Mutations in a nanobody designed against a TetR family regulator

Tryptophan is the most distinctive residue of this site on a TetR family transcriptional regulator, where it lies among helical aliphatic and charged side chains, with a loop nearby. The binder is a nanobody of 112 residues, numbered sequentially along the chain. All structures and outcomes here are computed by prediction, and none is measured in an experiment.

Target sequence: MKALIDEQLNEALQRVRSPEHGSTARDLVDTVAEGTPEAIMAWLRRTSDNWPAIRPIIRIGRDASVVDPDLPDLVERWLEEAISDIEDGLTAAGRLAPHQRHFRGVLAMSQLDYVAQHWDHADWKLDREQMLEELGASWVRLLT

Starting nanobody: EVQLVESGGGLVQAGGSLRLSCVASGINIKDSLLAWYRQPPGNERDWVATIALDIIAYADSVKGRFTVSRDNAKNTLYLQMNSLEPEDTATYYCWDFRYNIWGQGTLVTVSS

Backbone model:
């Protein structure tokens, strides 16, 4: 069973690595289902390239003084969707007890959210790759 | 099932204009966080602009020259590029946050 699951996961990852992702767009689900340090780190590196694009929108959505009333709900929905993707990946892999899965997603996403929002101006005495390695190690512990 | 397709690229003189399109299928762009990126020849991809709901953010290098809009009925994202410069030469991509999906890109070449 484990060898067949690993083979299916490797085939799914090859499809995600294609320049066109159109039909296989559950990248976080697949990453968590594979659950290797290498898959998690690759996902975090790809995602971190996009933090500059996302951060302004998330900050506006969390600023109570200037917030469109609909934007806070949308931002919260995106976070809940990512948590659900993590839970789905853990479920597909049969990893962790069912009652743990959702909250492990909550913990993983809370770490990523805080880091992504503050990384551009905080002095954490780490460079970007070192910071991603620490976040990745934490995710490996939470999700494997 | 989720797919993004860019079009509208081409060759244009400096100072000219182009409008790029990104047609989405498998998602509803009204509720999506979508972005435009560009990759100059031989360089890394650069963020250009992001839209979510009524909020749009632009990179400093394109503010005042580029405008993002969308047509929800056509499920299409647009990038209007004005006052183009040779430095704007790149392959332009649209990107969806939820699924982490990229289109194949459309090439814009700005000649001096």
């Amino acid at each position: 069973m484990k060898a067949l699951i690993d083979e299916q996961l490797n085939e799914a990852l090859q499809r995600v690595r294609s320049p066109e992702h159109g039909s296989t767009a559950r990248d976080l689900v697949d990453t968590v289902a594979e659950g290797t340090p290498e898959a998690i780190m690759a996902w975090l590196r790809r995602t971190s390239d996009n933090w500059p694009a996302i951060r302004p929108i998330i900050r506006i959505g969390r600023d109570a003084s200037v917030v469109d009333p609909d934007l806070p709900d949308l931002v919260e929905r995106w976070l809940e969707e990512a948590i659900s993707d993590i839970e789905d990946g853990l479920t597909a892999a049969g990893r962790l007890a069912p009652h743990q899965r959702h909250f492990r997603g909550v913990l993983a996403m809370s770490q990523l959210d805080y880091v992504a929002q503050h990384w551009d101006h905080a002095d954490w005495k780490l460079d970007r790759e070192q910071m991603l390695e620490e976040l990745g190690a934490s995710w490996v512990r939470l999700l494997t | 099932e989720v797919q993004l397709v860019e079009s509208g690229g081409g060759l244009v003189q400096a100072g000219g204009s182009l409008r790029l399109s990104c047609v989405a299928s498998g998602i509803n762009i009204k509720d999506s966080l979508l972005a435009w990126y560009r990759q100059p020849p031989g360089n890394e991809r650069d963020w250009v602009a992001t839209i979510a709901l009524d909020i749009i953010a632009y990179a400093d290098s394109v503010k005042g020259r580029f405008t993002v809009s969308r047509d929800n009925a056509k499920n299409t994202l647009y990038l209007q590029m004005n006052s183009l410069e040779p430095e704007d030469t790149a392959t332009y991509y649209c990107w969806d946050f939820r699924y982490n999906i990229w289109g194949q890109g459309t090439l814009v070449t700005v000649s001096s």

In the starting model, the binder's T50 hydrogen bonds to the backbone of target A53, and framework Y37 and W47 lie against the same alanine. Binder I55 and A57 in CDR2 cover target P56, I57 and I60, while W95, F97 and I101 in CDR3 reach target N50, I54 and H21. Each candidate carries one mutation and is compared with the incumbent, the best design so far.

I to V at position 55, in CDR2, is predicted to be neutral. The isoleucine rests on target I57 and I60, whereas the shorter valine finds no consistent partner. The pose shifts, and binder T50 stops packing against target A53. These losses do not explain the unchanged outcome, and the starting design remains the incumbent.

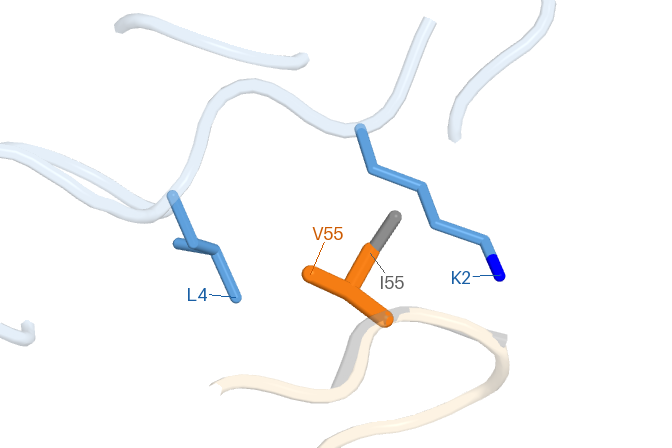
I to V at position 55 near target K2 and L4, with the old binder overlaid on the new pose; the old side chain is gray, the new one orange and target residues blue. Throughout, dashed lines are the polar contacts of just the one model drawn; only those that persist from model to model count as bonds in the text.

Y to E at position 99, in CDR3, lowers predicted affinity. The tyrosine has no persistent target contact, yet with glutamate the complex cannot be modelled with confidence. No lost contact accounts for this, although exchanging a ring for a negative charge could disturb the loop. Tyrosine stays.

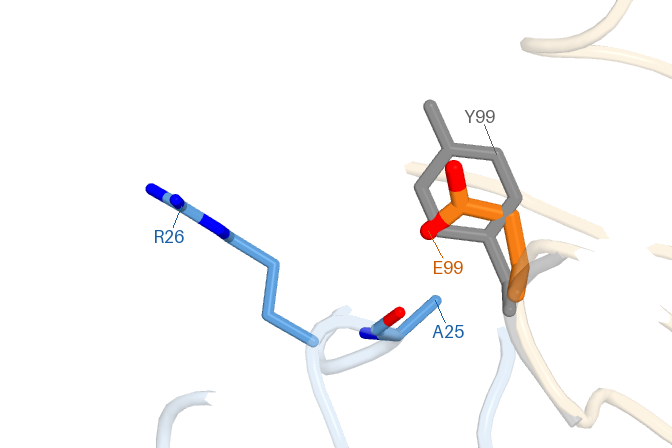
Y to E at position 99, overlaid on the earlier pose beside target A25 and R26.

L to I at position 53, in CDR2, leaves predicted affinity about the same. The leucine makes no regular contact, while the isoleucine meets target L74 in a shifted pose. The new hydrophobic pairing brings no evident benefit and is not kept.

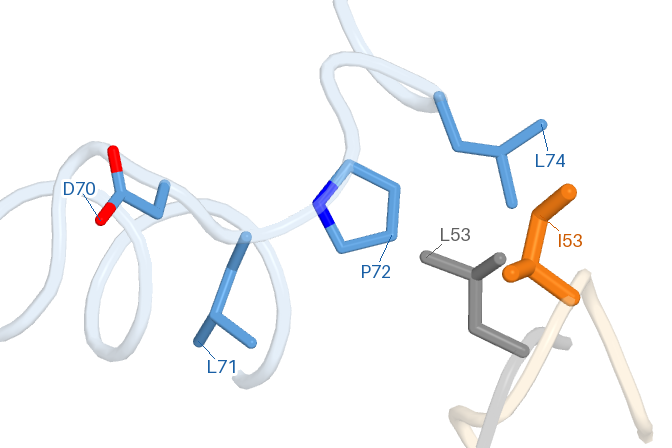
L to I at position 53, with target D70, L71, P72 and L74.

A to G at position 57, also in CDR2, is predicted to be deleterious. The alanine's methyl group sits against target P56, and the glycine candidate has no reliable pose. Glycine removes that nonpolar contact and loosens the backbone, either of which may be responsible. The alanine is retained.

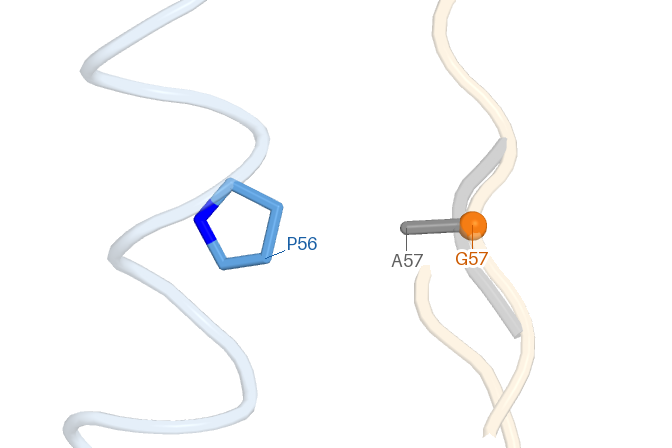
A to G at position 57, overlaid on the earlier pose next to target P56.

With T to S at position 50, in CDR2, the nanobody is predicted to bind more tightly. Serine preserves the hydrogen bond to the backbone of target A53 and the contact with target I57, giving up only the packing against A53. The hydroxyl seems to be the useful part, and threonine's extra methyl may crowd the helix. This candidate becomes the incumbent, and in its model binder L53 lies against target L74.

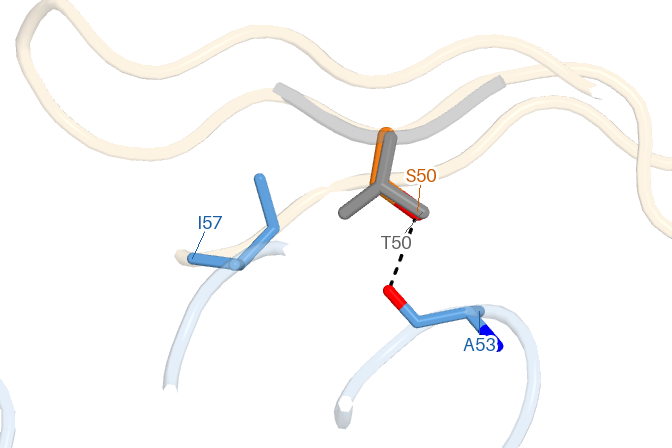
T to S at position 50, with target A53 and I57.

L to F at position 53 is predicted to be tolerated, without a gain. The ring contacts target L74 just as the leucine does, so the added bulk appears to find no further use. The incumbent stands.

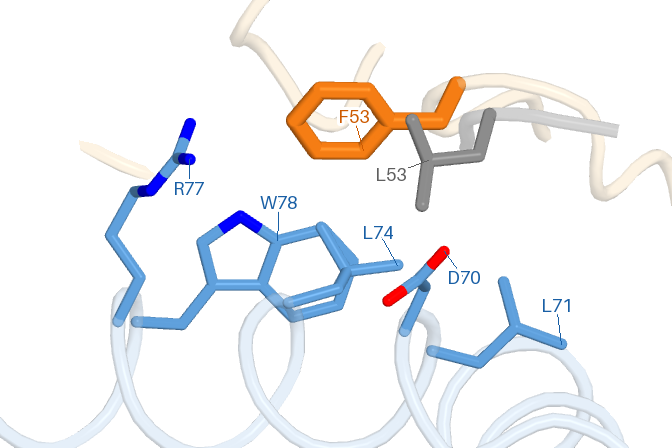
L to F at position 53 amid target D70, L71, L74, R77 and W78.

L to Y at position 53 is also predicted to be neutral. Tyrosine keeps the contact with target L74 and adds both packing and a hydrogen bond to target R77. A bond to a flexible, probably exposed arginine may be worth little more than the bonds to water it replaces. Leucine is kept.

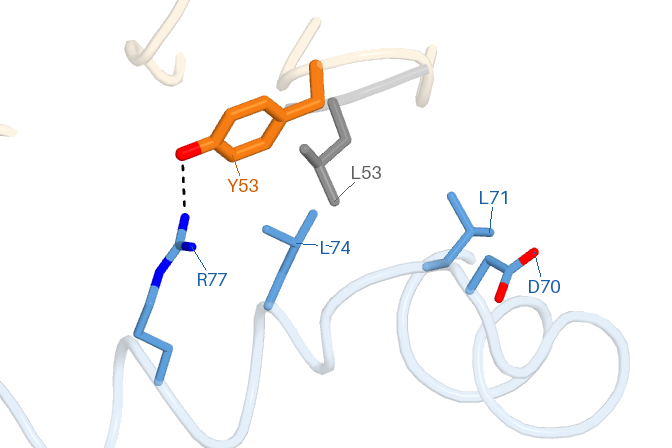
L to Y at position 53, with target D70, L71, L74 and R77.

For A to M at position 35, in CDR1, predicted affinity is lower. The alanine only grazes target A53, whereas the methionine contacts target L13, outside the original site, in a different pose. There is probably too little room for a long side chain in the incumbent's arrangement, and the mutation is dropped.

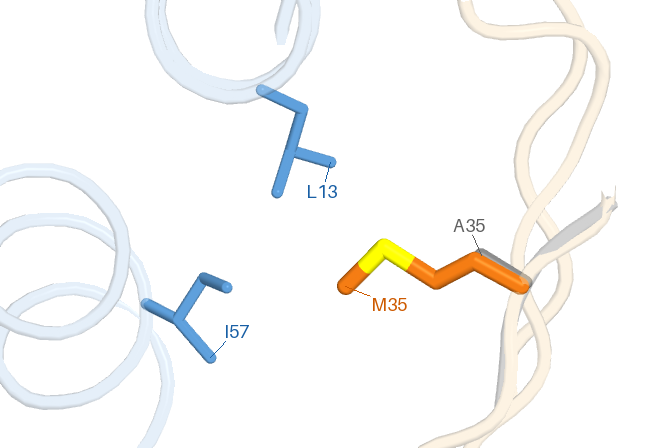
A to M at position 35, with the old binder overlaid on the new pose and target L13 and I57 drawn.

F to I at position 97, in CDR3, is predicted to be severely damaging. The phenylalanine packs against target I54, and with isoleucine no dependable pose emerges. Hydrophobicity alone seems insufficient, perhaps because a short, branched side chain lacks the reach and flat face of the ring. Phenylalanine remains.

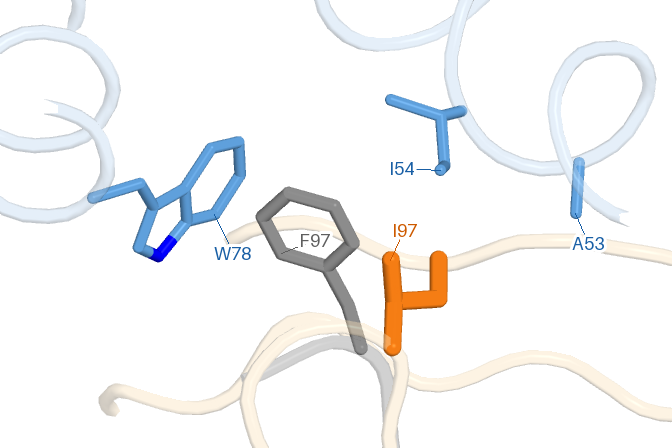
F to I at position 97, overlaid on the earlier pose with target A53, I54 and W78.

L to F at position 33, in CDR1, is predicted to be beneficial. Leucine touches target I54, I57 and W78, while phenylalanine covers target A53, I54 and I57. Elsewhere, binder E1 meets target T24, binder V2 forms a main-chain hydrogen bond with target S23, and binder I55 reaches target L74, although binder W95 leaves target I54. The broader ring may seat the nanobody better on the helix, so the gain could be spread across the interface. This candidate is the new incumbent.

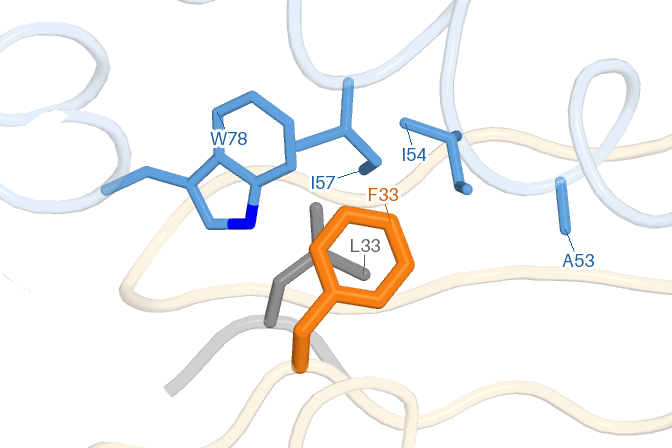
L to F at position 33, with target A53, I54, I57 and W78.

After S to V at position 50, predicted affinity is much lower. Valine has no hydroxyl to bond to the backbone of target A53, and it ends up against target L13 as the pose shifts. Also lost are the hydrogen bonds from binder V2 to target S23 and from binder Y37 to target N50, along with the packing of binder F33 on target I54. Valine is nearly the shape of threonine, which held the site, suggesting that the hydroxyl anchors the pose. Serine stays.

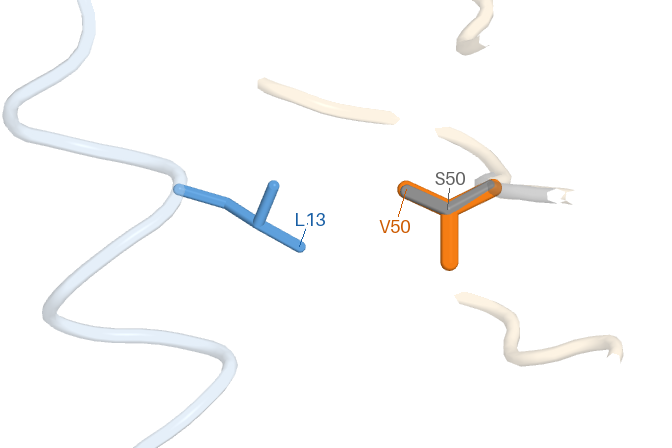
S to V at position 50 beside target L13, with the old binder overlaid on the new pose.

L to I at position 53, now alongside binder F33 and S50, is predicted to be neutral. Either isomer rests on target L74. Binder A52 gains a contact with target W78 while binder F97 loses one, an apparently even exchange, and the incumbent is unchanged.

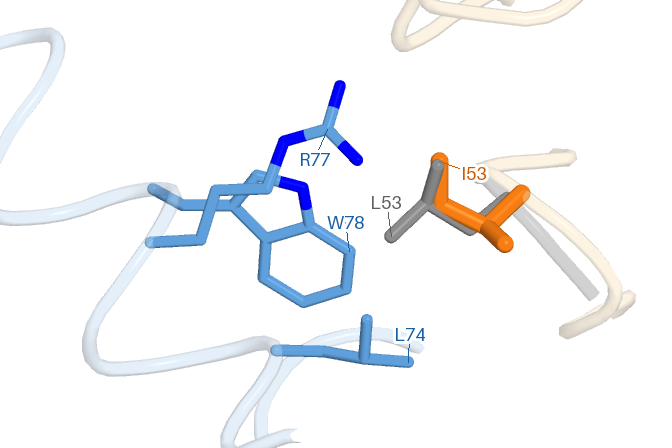
L to I at position 53, with target L74, R77 and W78.

S to D at position 50 is predicted to be strongly deleterious. Serine bonds to the backbone of target A53 and touches target I57, but the aspartate candidate cannot be placed with confidence. A carboxylate normally cannot donate a hydrogen bond to a backbone carbonyl, and it is costly to bury beside nonpolar residues. Taken with threonine and valine, this suggests a need for a small, uncharged donor, and serine is retained.

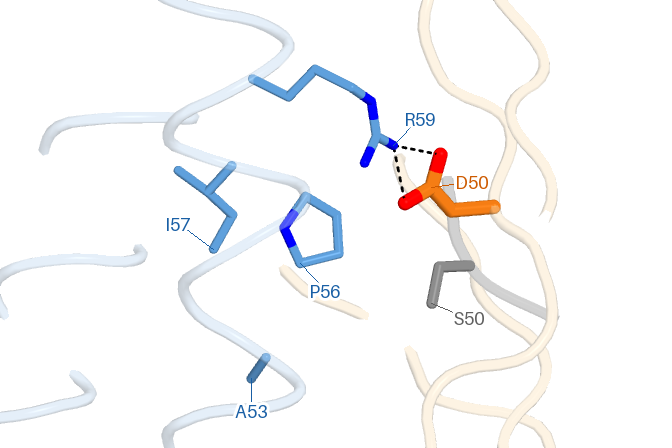
S to D at position 50, shown with target A53, P56, I57 and R59.

With A to Y at position 52, in CDR2, the nanobody is predicted to bind much more tightly. Alanine scarcely reaches target I57, whereas tyrosine packs against target I57 and W78 and hydrogen bonds to target E81. Binder F97 also gains a contact with target W43. The ring plausibly fills an empty hydrophobic space while its hydroxyl finds an acidic partner at the edge, although the two contributions are not separated. This candidate becomes the incumbent.

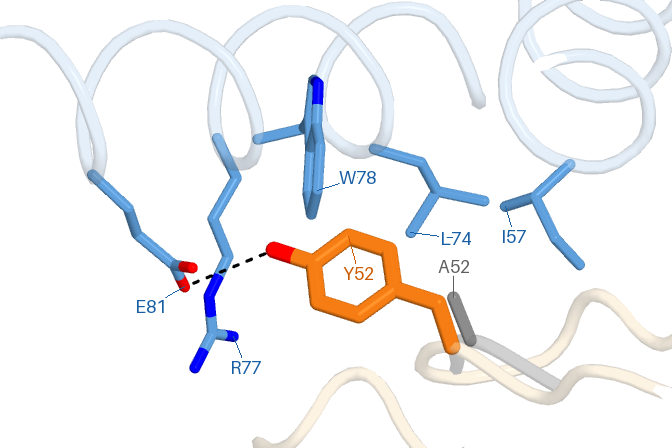
A to Y at position 52, with target I57, L74, R77, W78 and E81.

I to T at position 101, in CDR3, makes little difference to predicted affinity. Isoleucine lies against target S23, while threonine only brushes target E20, G22 and S23. The side chain's contact with this loop seems to contribute little, and the mutation is not adopted.

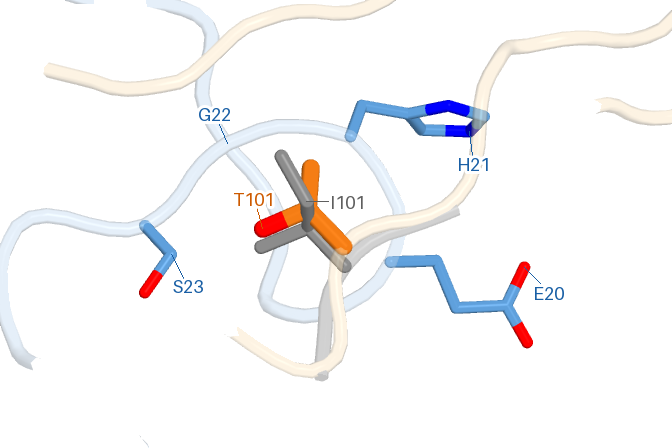
I to T at position 101, with target E20, H21, G22 and S23.

The best design combines T to S at position 50, L to F at position 33 and A to Y at position 52. Its predicted affinity is much higher than that of the starting nanobody, and its interface is modelled with confidence.

Final nanobody: EVQLVESGGGLVQAGGSLRLSCVASGINIKDSFLAWYRQPPGNERDWVASIYLDIIAYADSVKGRFTVSRDNAKNTLYLQMNSLEPEDTATYYCWDFRYNIWGQGTLVTVSS

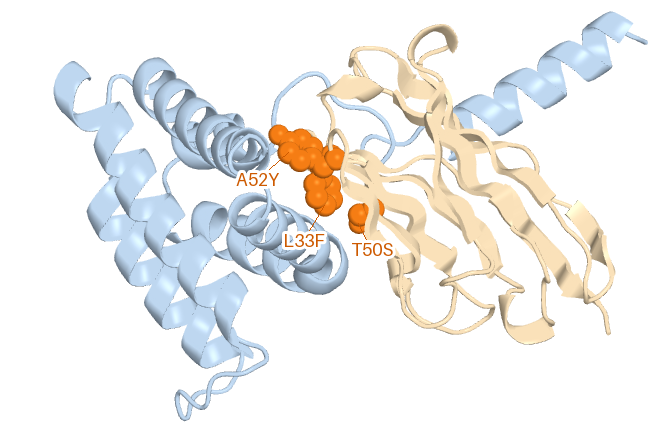
The final complex, with the target pale blue, the binder pale orange and side chains that differ from the start as orange spheres.

For this target, the predictions favor aromatic coverage of the hydrophobic patch formed by its A53, I54, I57 and W78. Binder positions 33 and 97 do well with phenylalanine, and position 52 with a tyrosine that also reaches target E81. Among these rings, position 50 does best with serine, whose hydroxyl bonds to the backbone of target A53. Alanine suits position 35 near target A53 and position 57 against target P56.

At the rim, the final model has salt bridges from binder D31, R45 and R98 to target R77, E20 and D85, respectively, though R98 also lies near the like-charged target R26; none of these binder residues is tested by mutation. Positions 53, 55 and 101 accept the replacements tried without a predicted gain. The predictions argue against valine or aspartate at position 50, isoleucine at 97, methionine at 35, glycine at 57 and glutamate at 99.